Minibinder mutations against a thioesterase domain-containing protein

The target is a thioesterase domain-containing protein from Eurotiales.

Target sequence: MSAHDTRENHRQRRSRGPSRPRSAGAAITLEKPFSMSHFYPVSFLTNIMSEYTIKPPARQMDEFEELVYEYTTRMGLGNEEHWDVDARSCNLRFESATRGPPAKVSFLIKVTPALSNYMGNLHGGCAATLVDVLSTTILLGVSEPGKFALGGVSRNLKLTYLRPVPTGTEARIVCELIHVGKRLALMRAEIQKAETGDVCVVGEHEKANTDPEINQRI

Starting binder: GEVEALEEMRQRALATGRPDLFIHVLMRFVRRAAEKTGDPEKKRALEEEYEKLAEELARLEEERRR

In silico complex, binder last:
């Protein structure tokens, strides 16, 4: 019997609600002006435009962590336009990143029913999607023009499911950049139970660079 | 040169399924290049490219909030 993926993955969120009251949204009288003759700080644009869907850690982040965090936030996880995992449905939180070597990033989630299979454990396809998307954040963190700045495309995505992750579990997802060259990048990932450190899923994600061919000598 | 390559990447970023992410990535590269160059004409071109990227990002954020 071939079951389609879980029906939860095919259901769109109710996005047609009649109104979205903003309990913190008081009337705004003035917007800060931008000078067209000066650079806008990237962090300022990020703060104005970002919705706090992904929580940062309760500490100050260093510069590299802020970069990887901002890339994660801008993935728009759960915007309902594309296949992904809704960051709100698993309370996705950014934990840390280091430039390395090896470059690494770490996240926390709660395995909610929305992420679970009908047996009450993290769905294998959801785990694969999390590894796919989240391992790409550390790759973008070290990217350069001509070298994965556009995120690349997956060439291989392999997960090994070692232990179930029951609904209700707090899980940690750790992604490590193993190699990045001109044409290929390889990331490794683990999904762990956050309380114990037990490794439940291991993953490998290989991407091919899709940045435009550089015929110019800079 | 470098500005032409960044303009091509901007068009590619807009064609992705995550345009605001990749526009943001490019804004960081353009800003860094503009800060490092000693060539005033190149600096102005990069500042113009940054403004294009910033306008695109603002438009994308407004569309998401509707």
């Amino acid at each position: 019997m071939s079951a389609h993926d879980t029906r939860e993955n095919h259901r769109q969120r109710r996005s047609r609600g009649p109104s979205r009251p903003r309990s913190a949204g008081a009337a705004i009288t003035l917007e800060k002006p931008f000078s067209m003759s000066h650079f806008y700080p990237v962090s300022f644009l990020t703060n104005i435009m970002s919705e706090y869907t992904i929580k940062p850690p309760a500490r100050q982040m260093d510069e590299f962590e802020e970069l990887v965090y901002e890339y994660t936030t801008r993935m728009g996880l759960g915007n309902e336009e594309h296949w992904d995992v809704d960051a709100r449905s698993c309370n996705l939180r950014f934990e840390s990143a280091t430039r390395g070597p090896p470059a690494k990033v770490s996240f926390l989630i709660k395995v909610t029913p929305a992420l679970s299979n009908y047996m009450g454990n993290l769905h294998g396809g959801c785990a694969a999607t999390l590894v796919d998307v989240l391992s790409t954040t550390i790759l973008l963190g070290v990217s350069e023009p001509g070298k994965f700045a556009l995120g690349g495309v997956s060439r291989n995505l392999k997960l090994t499911y070692l232990r179930p992750v029951p609904t209700g579990t707090e899980a940690r997802i750790v992604c490590e950049l193993i190699h990045v060259g001109k044409r290929l990048a390889l990331m490794r990932a683990e999904i762990q139970k956050a309380e114990t450190g037990d490794v439940c899923v291991v993953g490998e994600h290989e991407k091919a660079n899709t940045d435009p061919e550089i015929n110019q000598r800079i | 040169g470098e500005v032409e390559a960044l303009e091509e990447m901007r068009q590619r970023a807009l064609a992705t399924g995550r345009p605001d992410l990749f526009i943001h990535v490019l804004m960081r590269f353009v800003r860094r290049a503009a800060e490092k160059t000693g060539d005033p004409e190149k600096k102005r071109a990069l500042e113009e490219e940054y403004e294009k990227l910033a306008e695109e990002l603002a438009r994308l954020e407004e569309e998401r909030r509707r």

None of these binders has been made or assayed; all structures and binding effects are computed predictions.

Step 1, A5D/A13Y/F29I/E51D, is expected to hurt binding badly. Binder Phe29, on helix 2, originally lies against target Ser143, Glu144, Pro145 and Ala149, while the other mutated residues make little or no contact. The variant cannot be placed reliably. Losing the ring is a plausible cause, though the mutations are not separated.

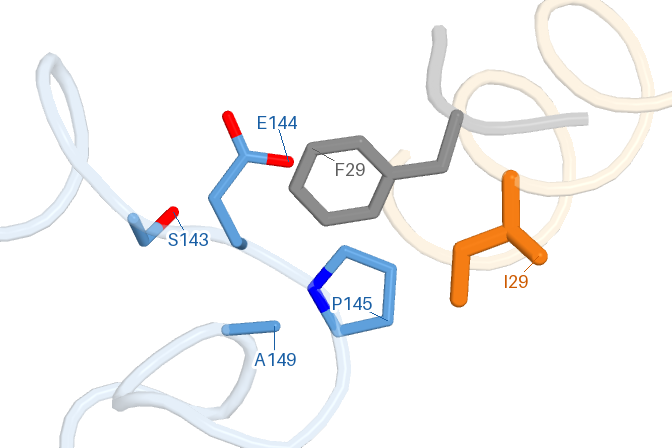
F29I beside target Ser143, Glu144, Pro145 and Ala149, with the old side chain gray, the new one orange and target residues blue. In every panel, a dashed line is a polar contact in that particular model; a bond that most other predictions lack is treated as absent in the text.

Step 2, E8A/R12E/F29E/E61P, is also expected to hurt severely. No credible docking emerges. The mutations reverse the charge of binder Arg12, which hydrogen-bonds to the target's Thr210 backbone, and put an acid beside target Glu144. Proline removes binder Glu61's salt bridge to target Arg74 and may distort helix 3. Any of these could contribute.

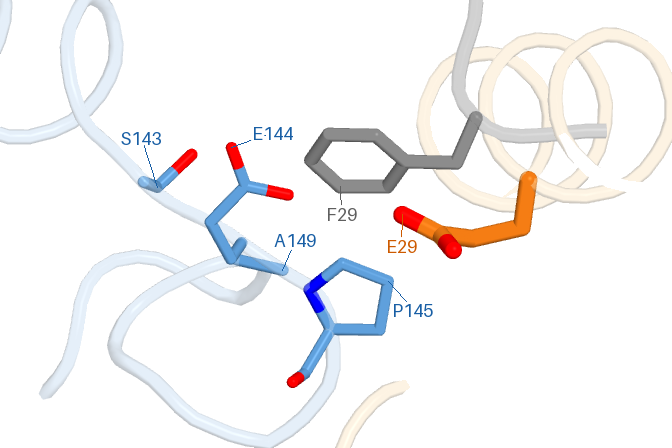
F29E with target Ser143, Glu144, Pro145 and Ala149.

Step 3 tries Y50V, which is expected to hurt a great deal. Binder Tyr50, on helix 3, rests on target Phe39 and hydrogen-bonds to the backbone of target Tyr40. Valine keeps neither contact and the binder shifts, suggesting that this spot needs tyrosine's reach, ring or hydroxyl.

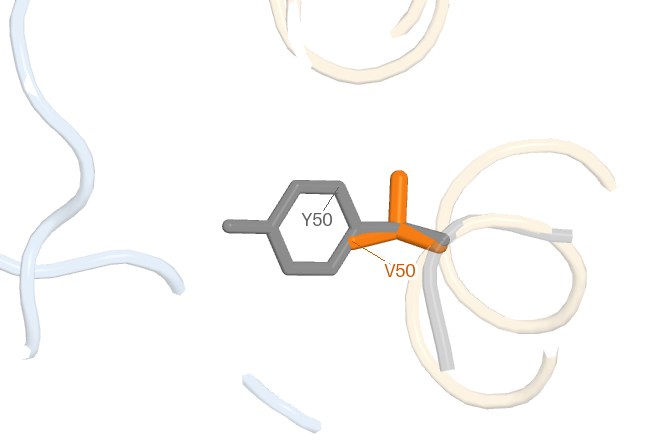
Y50V, with no target residue near enough to draw.

In step 4, E8K/L21I/F29L/A54V is expected to hurt heavily. Binder Leu21 normally sits among target Tyr71, Arg74, Met75 and Leu140, but the variant has no dependable placement. Both helix 2 mutations keep hydrophobic side chains, so shape may matter there, although the charge reversal beside target Pro212 could also be responsible.

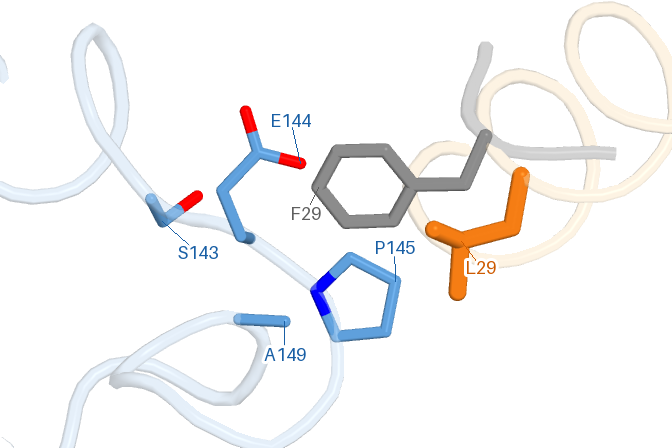
F29L with target Ser143, Glu144, Pro145 and Ala149.

Step 5, R65N, is expected to make little difference, and the starting design remains the incumbent. Neither side chain at this end of helix 3 holds a lasting contact. The binder shifts and its Leu21 leaves target Met75, apparently at little cost.

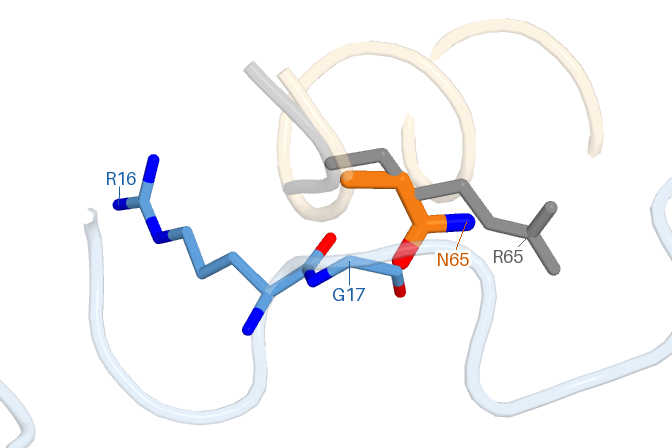
R65N with target Arg16 and Gly17.

Step 6 makes E61I and is expected to hurt. Isoleucine preserves helix 3's contact with target Met49 but cannot form glutamate's salt bridge to target Arg74, which probably explains the loss. New hydrogen bonds from binder Arg28 to the target backbone at Leu140 and Ser143 do not appear to compensate.

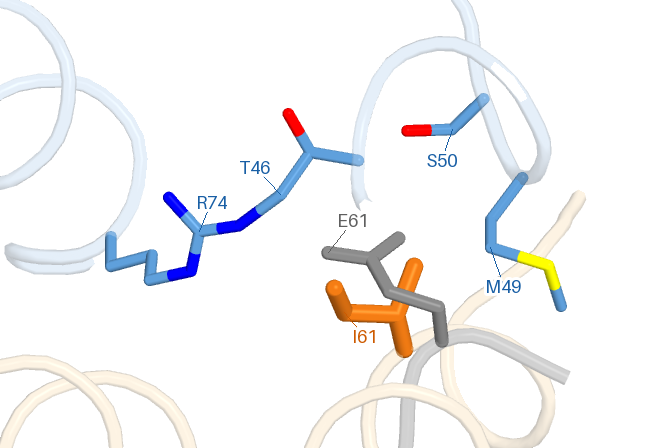
E61I with target Thr46, Met49, Ser50 and Arg74.

Step 7, A5L, is expected to help, and the variant becomes the incumbent. Binder Ala5, on helix 1, has no stable contact, whereas leucine reaches target Pro145, Pro212 and Ile214. The longer side chain likely pays off by covering these nonpolar loop residues. As the binder resettles, its Leu6 meets target Pro145 and its Met9 and Phe22 meet target Ala149, while its His24 leaves target Tyr71.

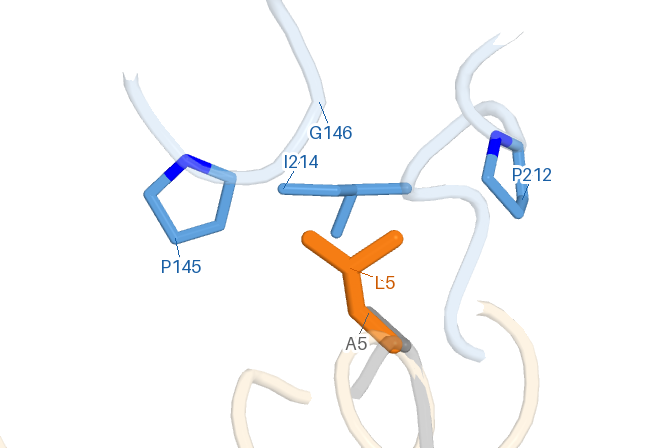
A5L with target Pro145, Gly146, Pro212 and Ile214.

In step 8, M9V/R12Y/F22M/R32N is expected to hurt sharply. Binder Met9, Arg12 and Phe22 all touch target Leu150 in the incumbent, and binder Arg32 pairs with target Glu144. The variant finds no convincing position, perhaps because so much of the packing around that target leucine changes at once.

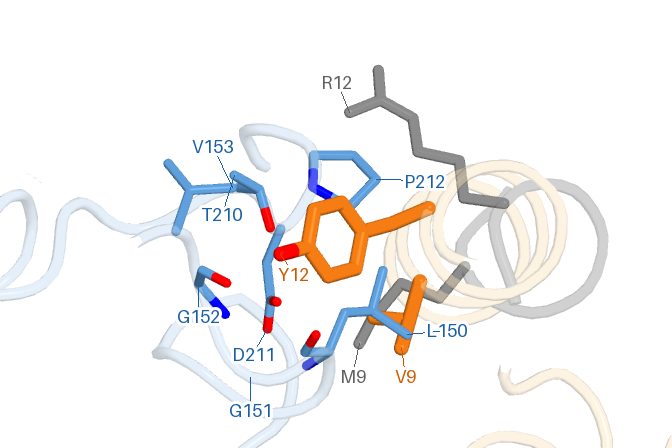
R12Y and M9V with target Leu150 to Val153 and Thr210 to Pro212.

Step 9 brings E8D/R12K/L21T/R66Y, which is expected to hurt. Binder Asp8 and Lys12 retain their predecessors' contacts, and position 66 stays off the target. Binder Thr21 gains a hydrogen bond to the target's Arg74 backbone but gives up leucine's contacts with target Tyr71 and Leu140. That lost hydrophobic packing is the likeliest explanation, though it is not tested alone.

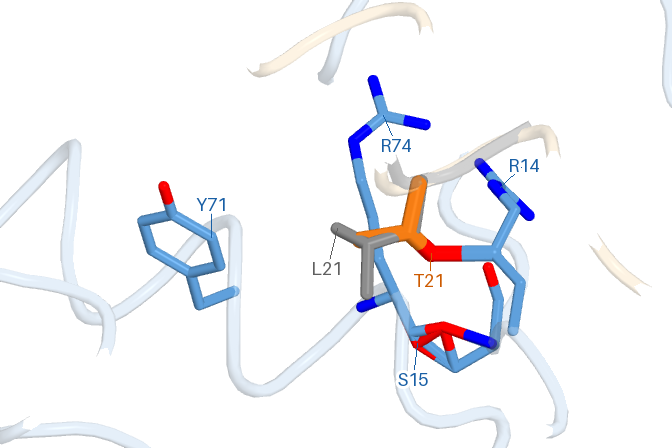
L21T with target Arg14, Ser15, Tyr71 and Arg74.

Step 10, E4K, is expected to hurt greatly. Binder Glu4, on helix 1, only grazes target Gln216, and lysine finds no lasting partner. In the shifted complex, binder Met9 loses target Leu150 and binder His24 regains target Tyr71. These modest changes do not readily explain so large an effect.

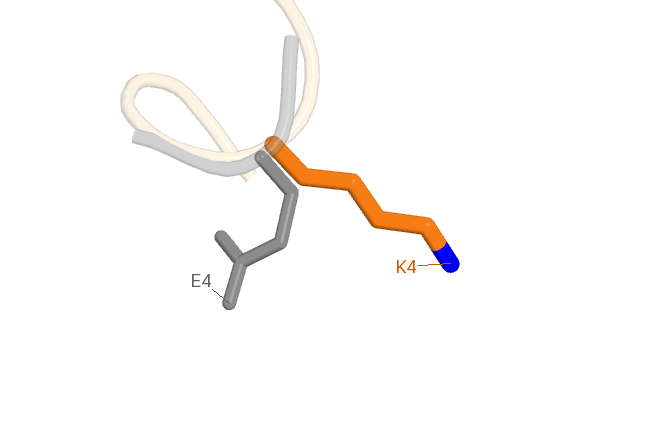
E4K, with no target residue near enough to draw.

With L5D/H24V/V25D, step 11 is expected to hurt badly. Binder Asp5 keeps target Ile214 but loses both prolines that leucine covers. On helix 2, binder Val24 still touches target Arg74 without histidine's hydrogen bond, and binder Asp25 hydrogen-bonds to target Tyr71 but leaves target Ala149. Placing carboxylates against largely nonpolar surfaces is probably costly.

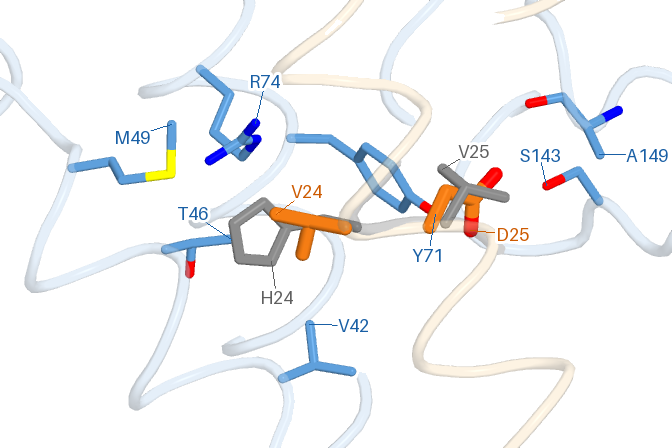
H24V and V25D with target residues including Tyr71, Arg74, Ser143 and Ala149.

Step 12, M27I, is expected to leave binding about unchanged and is not kept. The binder moves, but neither methionine nor isoleucine at this helix 2 position consistently engages the target, which fits the neutral result.

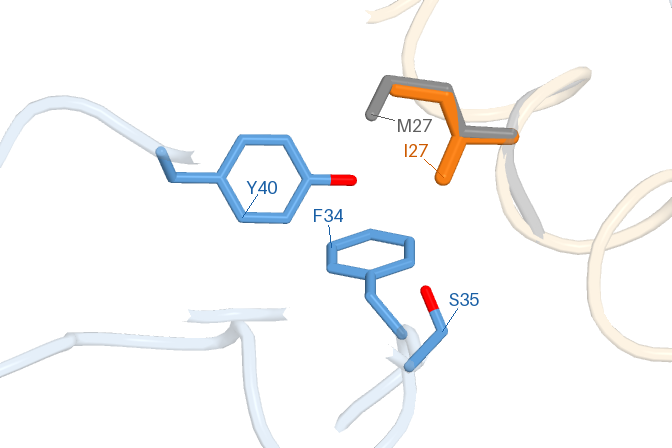
M27I with target Phe34, Ser35 and Tyr40.

Step 13 combines M9K/F22M/E61D and is expected to hurt severely. The variant yields no trustworthy complex. Binder Met9 nestles among target Pro145, Ala149, Leu150, Asp211 and Pro212, a mostly nonpolar setting that may reject lysine. Removing binder Phe22's ring could add to the damage, while binder Glu61 has no stable contact to lose in this incumbent.

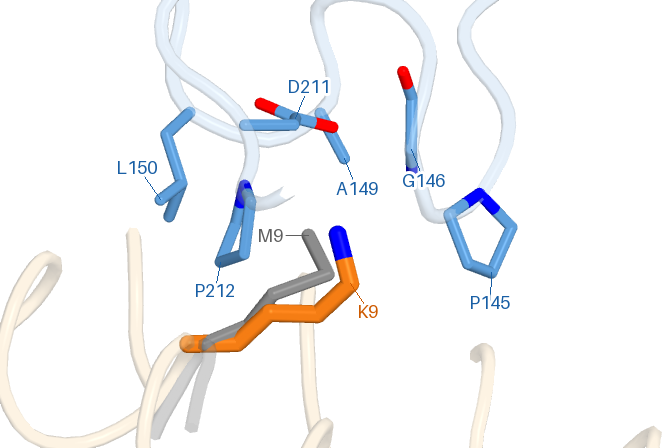
M9K with target Pro145, Gly146, Ala149, Leu150, Asp211 and Pro212.

Step 14 combines G1S/M9L/H24A/F29H and is expected to help, so all four mutations join A5L in the incumbent. Binder Leu9 keeps methionine's contacts except target Ala149. Binder His29 still lays a ring against target Glu144 and Pro145 and adds a hydrogen bond to target Ser143, which may suit this partly polar loop. Binder Ser1 only brushes the target. The gain comes despite losing binder His24's hydrogen bond to target Arg74 and binder Arg32's salt bridge to target Glu144, and no single mutation can be credited.

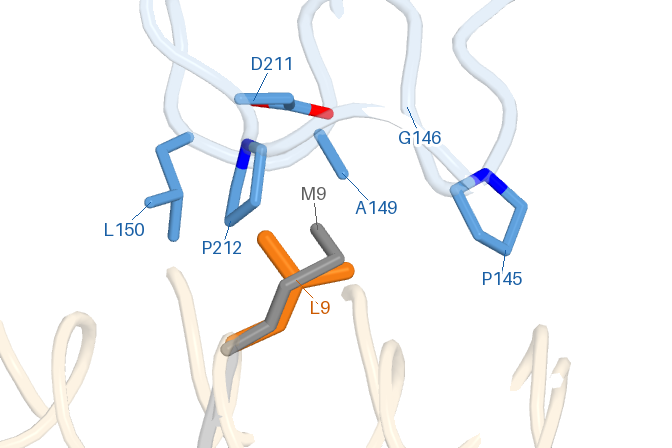
M9L with target Pro145, Gly146, Ala149, Leu150, Asp211 and Pro212.

In step 15, Q11E/D20E/R64A is expected to help, and the set is carried forward. Alanine removes binder Arg64's positive charge from near target Arg74, and binder Glu61 regains target Met49. Binder Glu20 gives up aspartate's salt bridge to target Arg74, while position 11 remains out of contact. Relief of charge repulsion is a reasonable reading, but R64A is never tried alone.

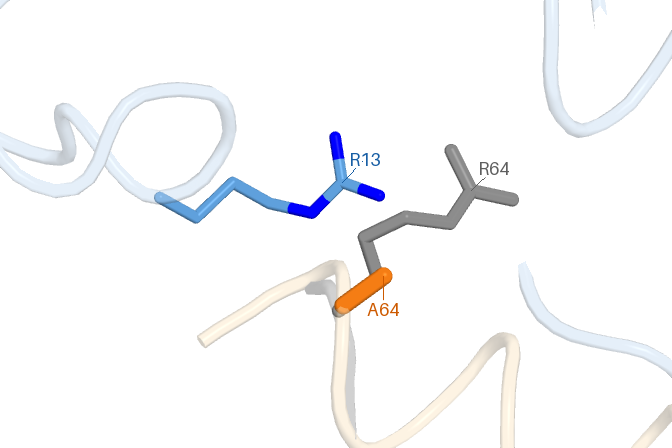
R64A with target Arg13.

Step 16, S1A/R12M/F22A/E61D, is expected to hurt heavily, and the incumbent stands. Binder Met12 still touches target Leu150 and Pro212 but lacks the hydrogen bond to target Thr210. Binder Ala22 scarcely reaches target Leu150, where phenylalanine also covers target Leu140 and Gly151. Binder Asp61 keeps the salt bridge but loses target Met49. These losses, spread over all three helices, probably add up.

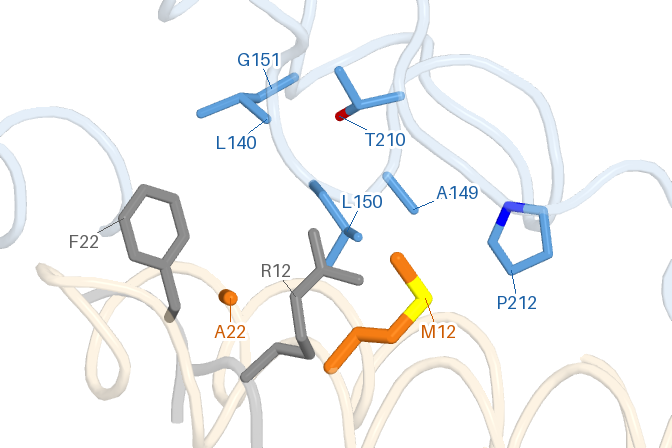
R12M and F22A with target Leu140, Ala149, Leu150, Gly151, Thr210 and Pro212.

The best design is the incumbent from step 15. It carries G1S/A5L/M9L/Q11E/D20E/H24A/F29H/R64A and is predicted to bind far better than the start, with a confidently modelled interface.

Final binder: SEVELLEELRERALATGRPELFIAVLMRHVRRAAEKTGDPEKKRALEEEYEKLAEELARLEEEARR

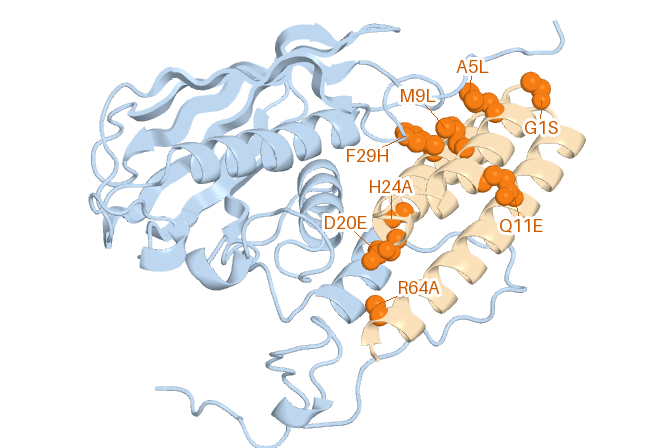
The whole final complex, with the target pale blue, the binder pale orange and side chains that differ from the start as orange spheres.

The predictions favor a binder that covers the target's nonpolar loop residues Pro145, Leu150, Pro212 and Ile214, using leucines at binder positions 5 and 9, phenylalanine at 22, and an Arg12 that also bonds to the target backbone. On helix 2 they favor hydrophobic Leu21 and Val25 against target Tyr71, and a ring at 29, where histidine can hydrogen-bond to target Ser143. On helix 3 they favor Tyr50 against target Phe39, and Glu61 near target Arg74 without a competing positive charge at binder position 64.

Single mutations support binder Leu5, Tyr50 and Glu61, along with keeping Glu4 over lysine for reasons that are unclear; the other preferences are inferred from combined changes. The predictions argue against charged or polar side chains at binder positions 5, 9, 21 and 25, and against stripping the rings from 22, 29 and 50.